# Binder changes at the surface of a Nudix hydrolase domain

A phenylalanine projects from a helix of the target, a Nudix hydrolase domain-containing protein from Bacillota, beside strands rich in nonpolar side chains. A 66-residue minibinder was modelled against this surface. All structures were computed, and every judgement of binding came from a prediction rather than a measurement.

Target sequence: MCMVYDGKGRILALDKENDTYTGTTFPGGHVEKGETFQEAVIREVREETGLEIENPQLCGVYHWIKSGVHQVLFLYKTQEYKGTLRRSEEGPVYWIEREAFKKKELAGGMEYVLKIMESPQINECYMRLENGKYVETLY

Starting binder: DSAAEISVDADGGFTATFNVDDPNYPLEMRLLISAIQRAIRAGELSSSVKFTFRVVDDDGTELARN

Predicted complex (target, then binder):
């Protein structure tokens, strides 16, 4: 997952419209076989937004267990991008003011993603589903 | 879900590939190992799951595999 920012108070948002994970989020997706994490994040941003990013900086990880599978989301940010923004199959992609982004109907966990992106000393969120509710811990 | 997702199952190891020439490489590896250890300590991930770390350079040449 990558927060692309313009250095003028805007960030790149994606409104996910699929049934499994919906709401306002950042571009991203799964690592392909043999791909490095940096290659994956660059490819996913290109596929979902049309932008070519450079020098993604690792901010942290967000992880949980789902159906016996350990899901680990690597969180990057960058100000270095080029190309023309285009809609993906995932949903609308657009520039938004950071404060306006926080008022959107955010996808699950985005409040903790933002804490990791904004706080250099916070590098991990571990989410556990306990009795039908999410319990997030930051490290 | 979103970017750079790793999936691990009970019977097969997962291969994580790292680029030694990427400035993120030390932190990528450290945070992945920390996440795995935390999930094991929490009792949510089995300590018997095999993990393979593959290290490459910018040319894609494999330098190491554990």
């Amino acid at each position: 997952m990558c927060m692309v920012y313009d250095g003028k108070g805007r960030i790149l948002a994606l409104d996910k419209e699929n049934d499994t994970y919906t709401g306002t989020t950042f571009p991203g997706g799964h690592v392909e076989k043999g791909e490095t994490f940096q290659e994956a994040v660059i490819r996913e941003v290109r596929e979902e937004t049309g932008l070519e990013i450079e020098n993604p900086q690792l901010c942290g990880v967000y992880h949980w267990i789902k159906s016996g599978v350990h899901q680990v989301l690597f969180l990057y940010k960058t100000q270095e991008y080029k190309g023309t923004l285009r809609r993906s199959e995932e949903g609308p992609v657009y520039w938004i003011e950071r404060e306006a982004f926080k008022k959107k109907e955010l996808a699950g966990g985005m409040e903790y993603v933002l804490k990791i992106m904004e706080s250099p000393q916070i590098n991990e969120c571990y989410m556990r589903l306990e009795n039908g509710k999410y319990v997030e811990t930051l490290y | 879900d979103s970017a750079a997702e790793i999936s691990v199952d009970a019977d097969g190891g997962f291969t994580a590939t790292f680029n030694v020439d990427d400035p993120n490489y030390p932190l990528e590896m450290r945070l992945l190992i920390s996440a795995i250890q935390r999930a094991i300590r929490a009792g949510e991930l089995s300590s018997s799951v095999k993990f393979t770390f593959r290290v490459v350079d910018d040319d894609g040449t494999e330098l190491a595999r554990n």

The binder's first two strands covered that phenylalanine, target Phe37, while its helix ran from target Leu58 towards Tyr126. Each variant changed several binder residues and was compared with the working design, the best found up to that point.

## Ser7 to Trp, Ala16 to Met and Leu45 to Pro

These changes made predicted binding much weaker. Ala16 had rested against target Phe37 and Leu45 against target His70, while Ser7 was peripheral. The variant could not be placed reliably, so crowding by methionine or loop distortion by proline remained conjecture. The starting design was kept.

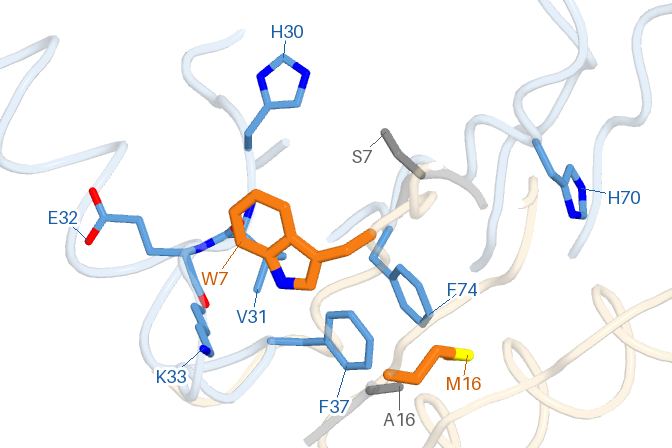
Ser7 to Trp and Ala16 to Met overlaid on the earlier pose near target Phe37 and His70, with old side chains gray, new ones orange and target residues blue. Throughout, dashed lines are the polar contacts of just the one model drawn; the text follows the consensus of the predictions, so the two can differ.

## Asp1 to Ser, Asn24 to Ser and Glu44 to Asn

The computed verdict on this set was strongly unfavorable, and it was discarded. Asn24 had hydrogen-bonded to the target backbone at Pro56 and Leu58, and Glu44 had formed a salt bridge with target Arg128. No dependable pose emerged, but serine may have been too short, and neutral asparagine cannot supply that charge.

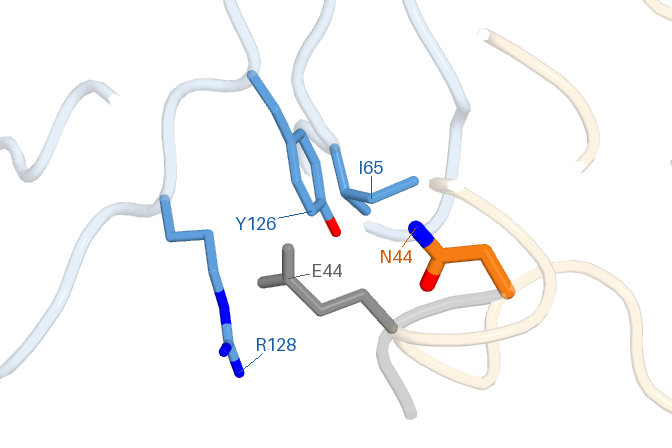
Glu44 to Asn on the earlier pose, beside target Ile65, Tyr126 and Arg128.

## Ser2 to Glu, Ala3 to Ser, Leu27 to Val and Ile36 to Tyr

The model suggested that these changes left affinity lower, and none was retained. Val27 preserved the contact with target Leu58. Binder Ala4, however, exchanged its backbone hydrogen bond to target Gly29 for one to Val72, and binder Asn24 lost its bond to target Leu58. A new backbone bond between binder Ile6 and target His70 apparently did not compensate.

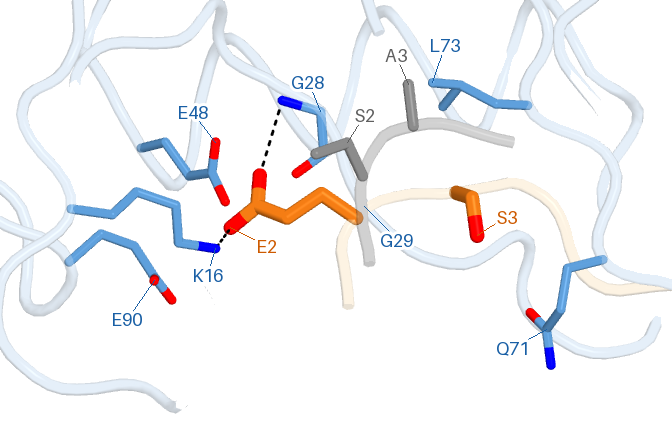
Ser2 to Glu and Ala3 to Ser near target Gly28, Gly29 and Leu73.

## Ala3 to Leu, Ile6 to Phe and Ser34 to Arg

This combination made essentially no difference to predicted binding, so the working design stood. Leu3 reached target Trp64 and Leu73, Phe6 added contact with target Val72, and Arg34 formed a salt bridge with target Glu124. The loss of a hydrogen bond and a salt bridge to target Arg128 may have cancelled these gains.

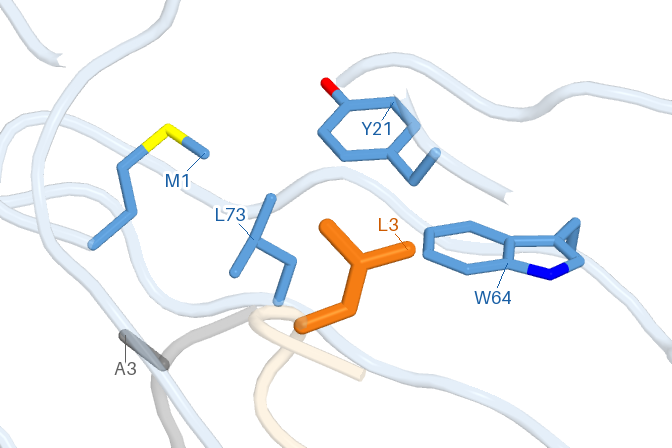
Ala3 to Leu near target Trp64 and Leu73, with the old binder overlaid on the new pose.

## Glu5 to Leu, Glu28 to Thr and Leu32 to Ala

Here the binding prediction was strongly unfavorable, and the variant was dropped without a credible pose. Glu5 had hydrogen-bonded to target His30. Glu28 had lain across target Phe37, Leu58 and Phe74 while bonding to Tyr76, and Leu32 had covered target Val72 and Phe74. Shortening both helix residues probably hollowed out this nonpolar contact.

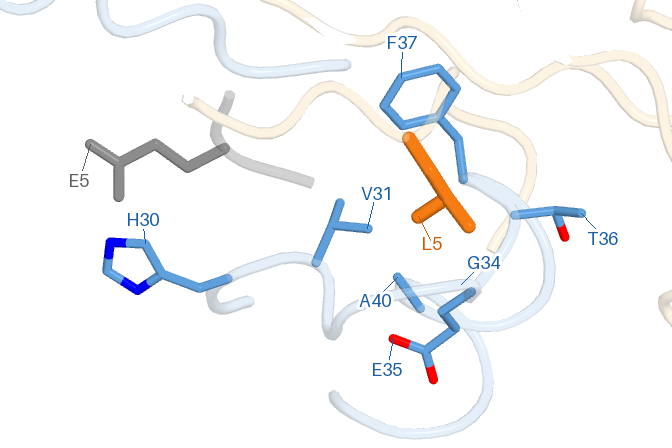
Glu5 to Leu on the earlier pose, near target His30, Val31 and Phe37.

## Ser2 to Asp, Leu27 to Lys and Ser34 to Arg

Modelled affinity fell far below that of the working design, which was kept. No reliable placement was found. Since Arg34 had appeared in a neutral variant, suspicion fell on the other changes, particularly a charged lysine where Leu27 had met the nonpolar target Leu58.

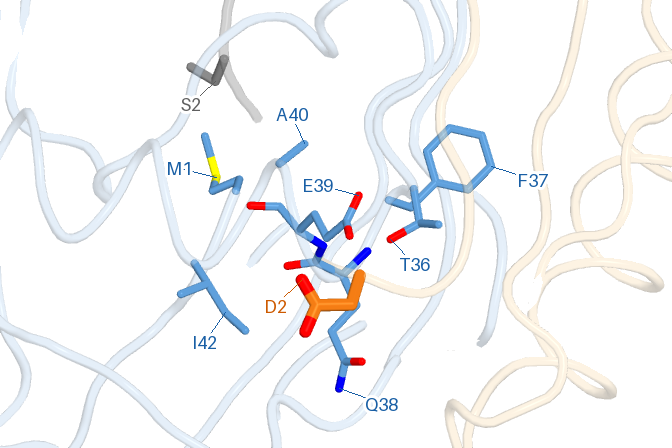
Ser2 to Asp superimposed on the earlier pose, with target Thr36, Phe37 and Glu39.

## Phe18 to Asn, Asn19 to Glu and Leu45 to Trp

These changes made expected binding much weaker and were not adopted. Phe18 had packed against target Phe37, an aromatic pairing that asparagine cannot reproduce. Tryptophan may also have been too bulky beside target His70, although the pose was too uncertain to tell.

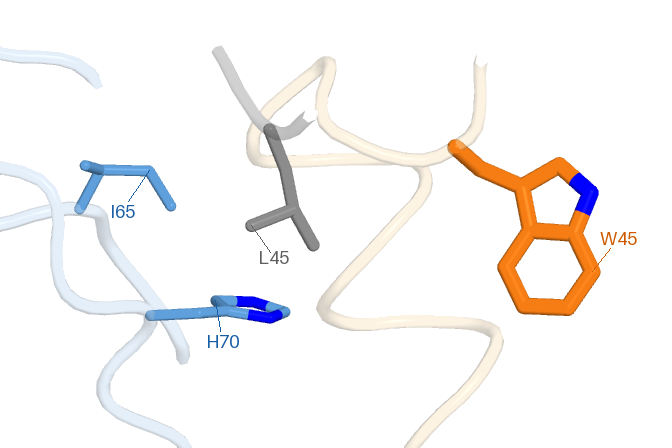
Leu45 to Trp on the earlier pose, beside target Ile65 and His70.

## Asp1 to Glu, Ala3 to Glu and Phe18 to Asn

For this variant the predicted verdict was strongly unfavorable, and it was set aside. It lacked a trustworthy pose. Losing the ring against target Phe37 was again a plausible cause, as was adding charge where Ala3 had fitted against target Met1 and Gly28.

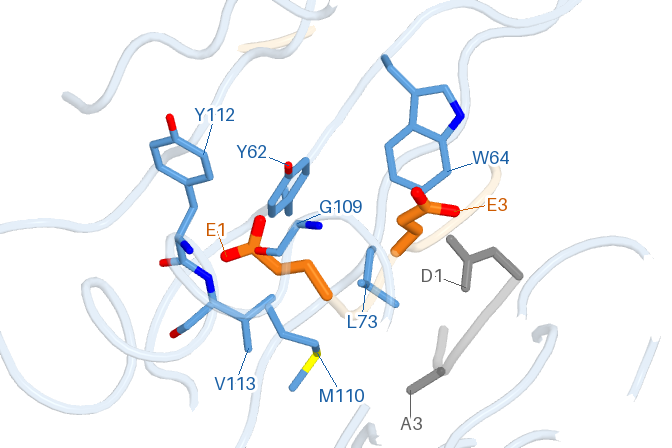
Ala3 to Glu and Asp1 to Glu on the earlier pose, with target Tyr62, Trp64 and Leu73.

## Asp1 to Trp, Ala3 to His, Arg38 to Tyr and Ala39 to Tyr

The model indicated far lower affinity, and the working design stayed. Arg38 had lain along target Tyr126 and Tyr139 while forming a salt bridge with Glu124. Tyrosine cannot make that bridge, and four new rings may have caused crowding, but no convincing complex was obtained.

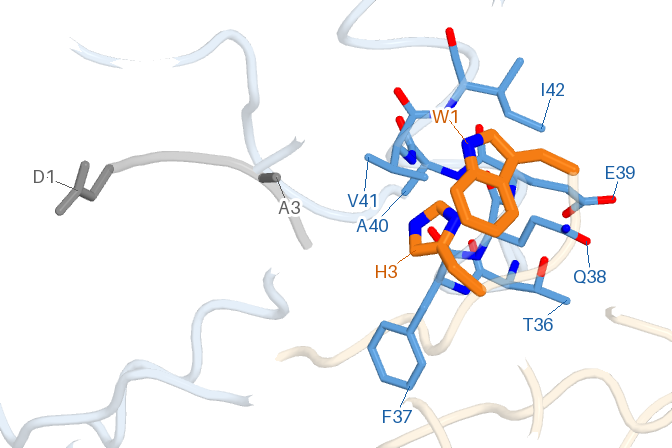
Ala3 to His and Asp1 to Trp on the earlier pose, with target Phe37, Gln38 and Glu39.

## Ala16 to Lys, Asp22 to Tyr, Arg38 to Val and Ala42 to Val

Together these made predicted binding much weaker and were rejected. Ala16 had touched target Phe37, and Ala42 target Tyr126 and Arg128. With no settled pose, possible causes included excess bulk at those positions, loss of the salt bridge from binder Arg38, and valine's poor fit in helices.

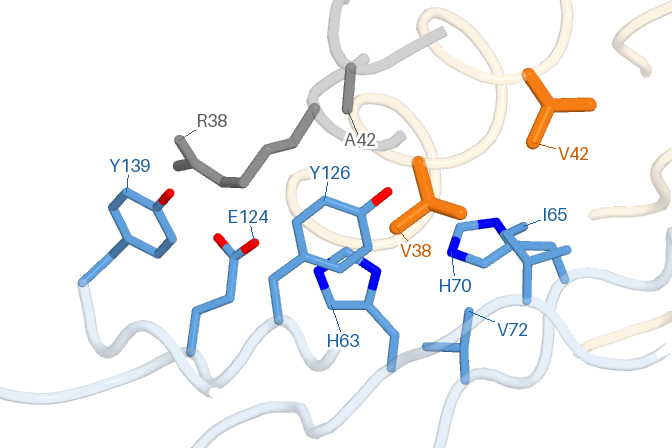
Arg38 to Val and Ala42 to Val on the earlier pose, near target Glu124, Tyr126 and Tyr139.

## Leu31 to Ala, Ser34 to Tyr, Ala35 to Val and Glu44 to Arg

The computed binding verdict went heavily against this set, which was dropped. Leu31 had spanned target Leu58, Gly60, Val61 and Asn123, more than alanine could probably cover. Arginine at position 44 would also face the like charge of target Arg128. Neither explanation could be checked against a reliable structure.

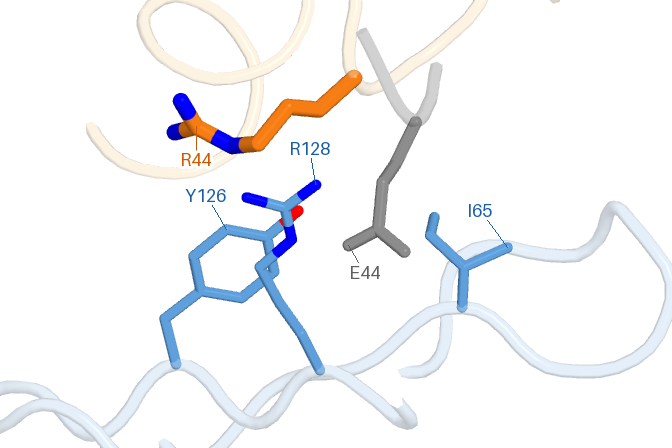
Glu44 to Arg on the earlier pose, beside target Ile65, Tyr126 and Arg128.

## Ser2 to Lys, Ala4 to Lys and Leu45 to Arg

According to the model, these changes left affinity much lower, and they went no further. Ala4 had sat against target Phe74 and Leu45 against target His70. Long, positive side chains may have suited those ring surfaces poorly, though the variant's placement was unresolved.

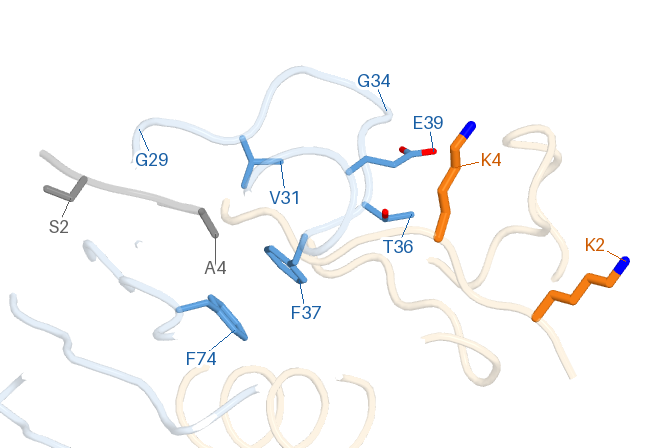
Ala4 to Lys and Ser2 to Lys on the earlier pose, with target Gly29, Phe37 and Phe74.

## Ala3 to Tyr, Ala4 to Met, Arg38 to Leu and Leu45 to Trp

This set made computed binding much weaker and was discarded. Leu38 could not form the salt bridge to target Glu124, and the other changes enlarged residues already in contact. No clear pose resulted, and added nonpolar bulk was apparently insufficient in itself.

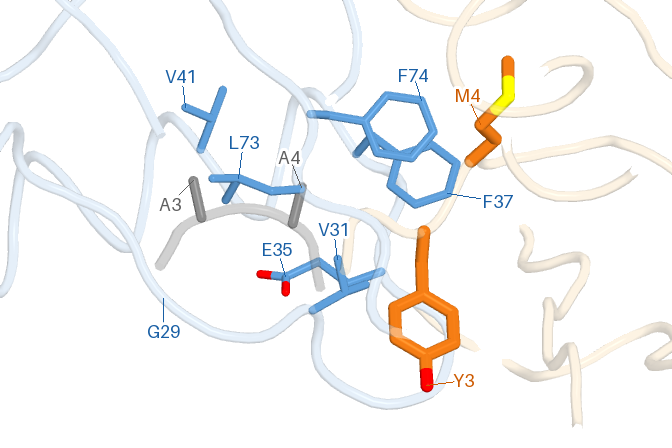
Ala4 to Met and Ala3 to Tyr on the earlier pose, with target Gly29, Leu73 and Phe74.

## Glu5 to Ala, Val8 to Ile and Asp22 to Glu

The predicted verdict on these changes was favorable, and the variant became the working design. Glu5 had hydrogen-bonded to target His30, whereas Ala5 paired backbone to backbone with target Val31 and Val72. Val8 had only grazed the target, but Ile8 rested on target His70 and bonded to its backbone. Glu22 gained a hydrogen bond to target Thr36, despite approaching the like charge of Glu39.

Closer pairing of the binder's first strand probably outweighed losses such as the bond from binder Ser34 to target Glu124, although no single change could be credited.

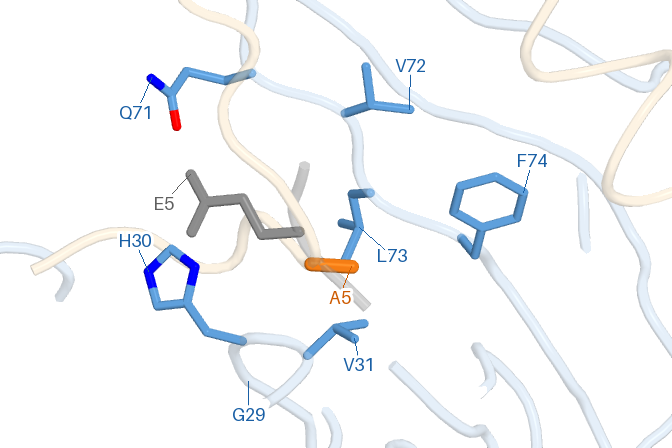
Glu5 to Ala among target His30, Val31, Gln71 and Val72.

## Ile6 to Leu, Ile8 to Tyr and Glu44 to Arg

The model put affinity far below that of the new working design, which was retained. Ile6 had nestled among target Val31, Phe37 and Val72, and both isoleucines had made backbone bonds to the target. The pose was doubtful, leaving disturbed strand pairing and repulsion from target Arg128 as possible causes.

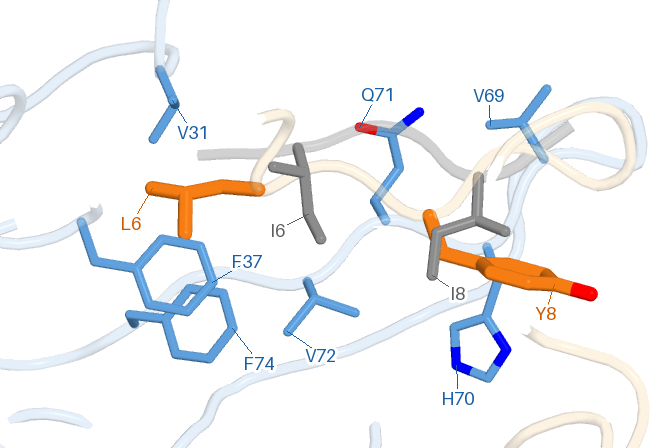
Ile6 to Leu and Ile8 to Tyr near target Phe37, His70 and Val72.

## Ser2 to Asp, Glu22 to Asn and Glu28 to Ile

These changes made predicted binding much weaker and were not kept. Isoleucine cannot reproduce the hydrogen bond from Glu28 to target Tyr76. As with the variant carrying threonine there, no secure pose was found, consistent with a need for glutamate's reach and polar tip.

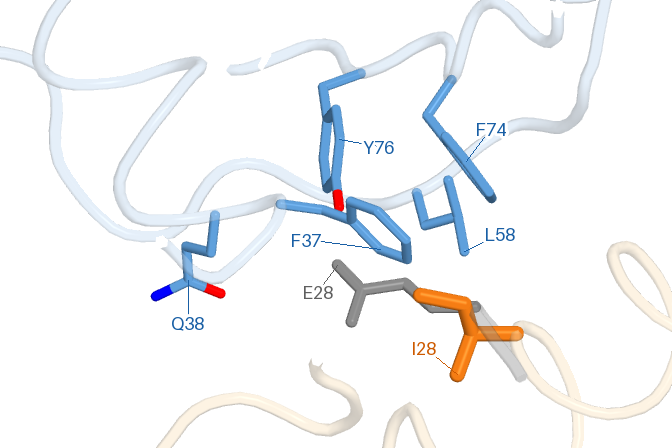
Glu28 to Ile among target Phe37, Leu58, Phe74 and Tyr76.

## Ser2 to Ala, Ile8 to Ala, Glu22 to Asn and Ala42 to Glu

For this combination the binding prediction was unfavorable, and the working design was unchanged. Ala2 met target Tyr21 and Glu42 formed a salt bridge with target Arg128, while Asn22 bonded to target Gln38 instead of Thr36. Ala8 lost both the packing and the backbone bond to target His70, which may have outweighed the gains.

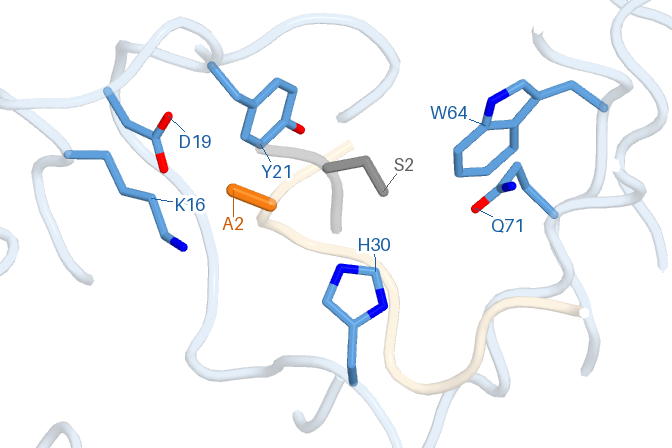
Ser2 to Ala near target Tyr21, His30 and Trp64.

## Asp1 to Asn, Ser2 to Leu, Ala3 to Leu and Ser7 to Glu

The model suggested that these changes left affinity higher than before, and all were carried forward. Ser2 had merely brushed the target, whereas Leu2 settled among target Tyr21, Tyr62, Trp64, Leu73 and Val113. Leu3 kept the contact with target Tyr21 that Ala3 had made in the working design.

Asn1 gave up a salt bridge to target Lys66, and Glu7 lay against target Gln71 without serine's hydrogen bond. Filling the aromatic and aliphatic pocket was the likeliest source of the gain, although Leu2 was never tested alone.

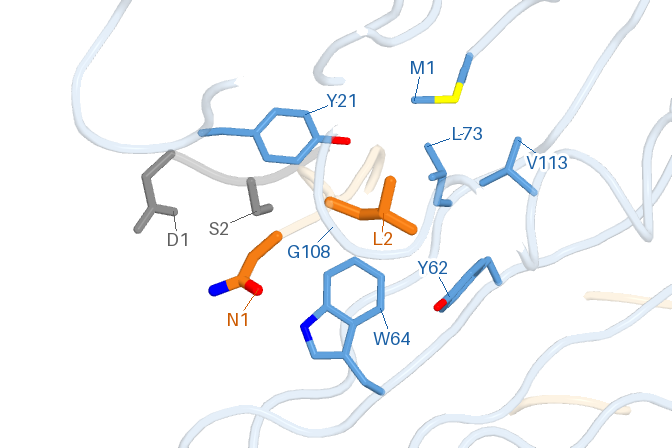
Ser2 to Leu and Asp1 to Asn near target Tyr21, Tyr62, Trp64 and Leu73, with the old binder overlaid on the new pose.

## Asn1 to Phe, Ile6 to Gln and Arg54 to Asp

This set made expected binding much weaker and was rejected. Asn1 and Arg54 had scarcely touched the target, so the simplest inference was that polar glutamine fitted poorly among target Val31, Phe37 and Val72. No dependable pose was available to confirm it.

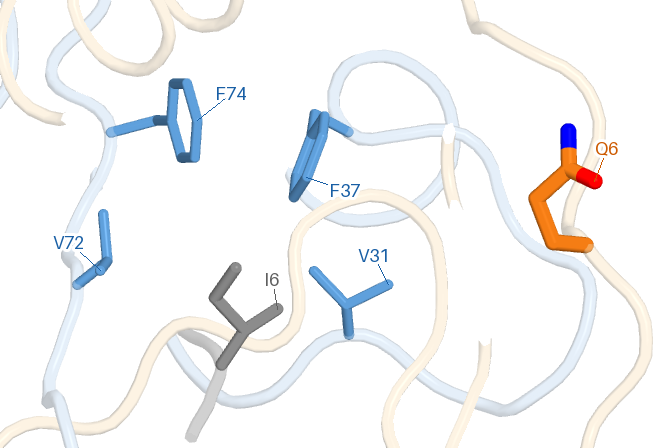
Ile6 to Gln on the earlier pose, among target Val31, Phe37, Val72 and Phe74.

## The resulting design and the target's preferences

The best design by predicted binding combined Glu5 to Ala, Val8 to Ile and Asp22 to Glu with Asp1 to Asn, Ser2 to Leu, Ala3 to Leu and Ser7 to Glu. Its interface was modelled with confidence.

Final binder: NLLAAIEIDADGGFTATFNVDEPNYPLEMRLLISAIQRAIRAGELSSSVKFTFRVVDDDGTELARN

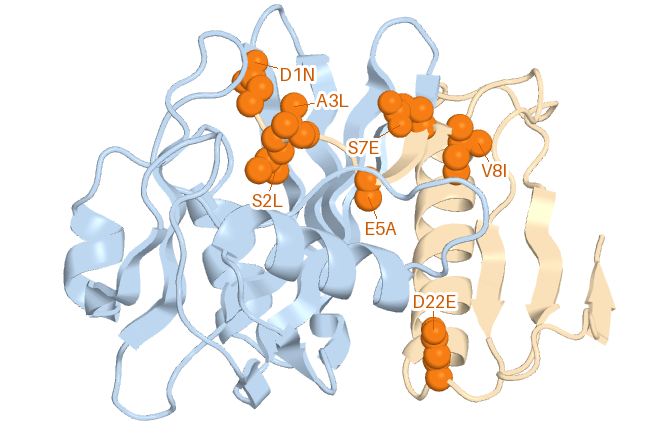
The final complex, with the target pale blue, the binder pale orange and side chains that differ from the start as orange spheres.

Because changes always came in groups, the preferences at individual positions were inferred. The predictions favored a leucine at binder position 2, in the pocket around target Trp64, followed by a strand whose Ala5, Ile6 and Ile8 paired with the target backbone. They favored keeping nonpolar Ile6, Ala16 and Phe18 around target Phe37, and binder leucines 27, 31 and 32 across the target's strands. The retained polar anchors were Asn24 to the target backbone, Glu28 to target Tyr76, Arg38 to target Glu124 and Glu44 to target Arg128.

The predictions disfavored variants that put charge at binder position 2, placed polar side chains at 6 or 18, shortened the helix leucines, replaced Leu45, or removed the complementary charges at 38 and 44. Added nonpolar bulk appeared most useful where the target offered a pocket to receive it.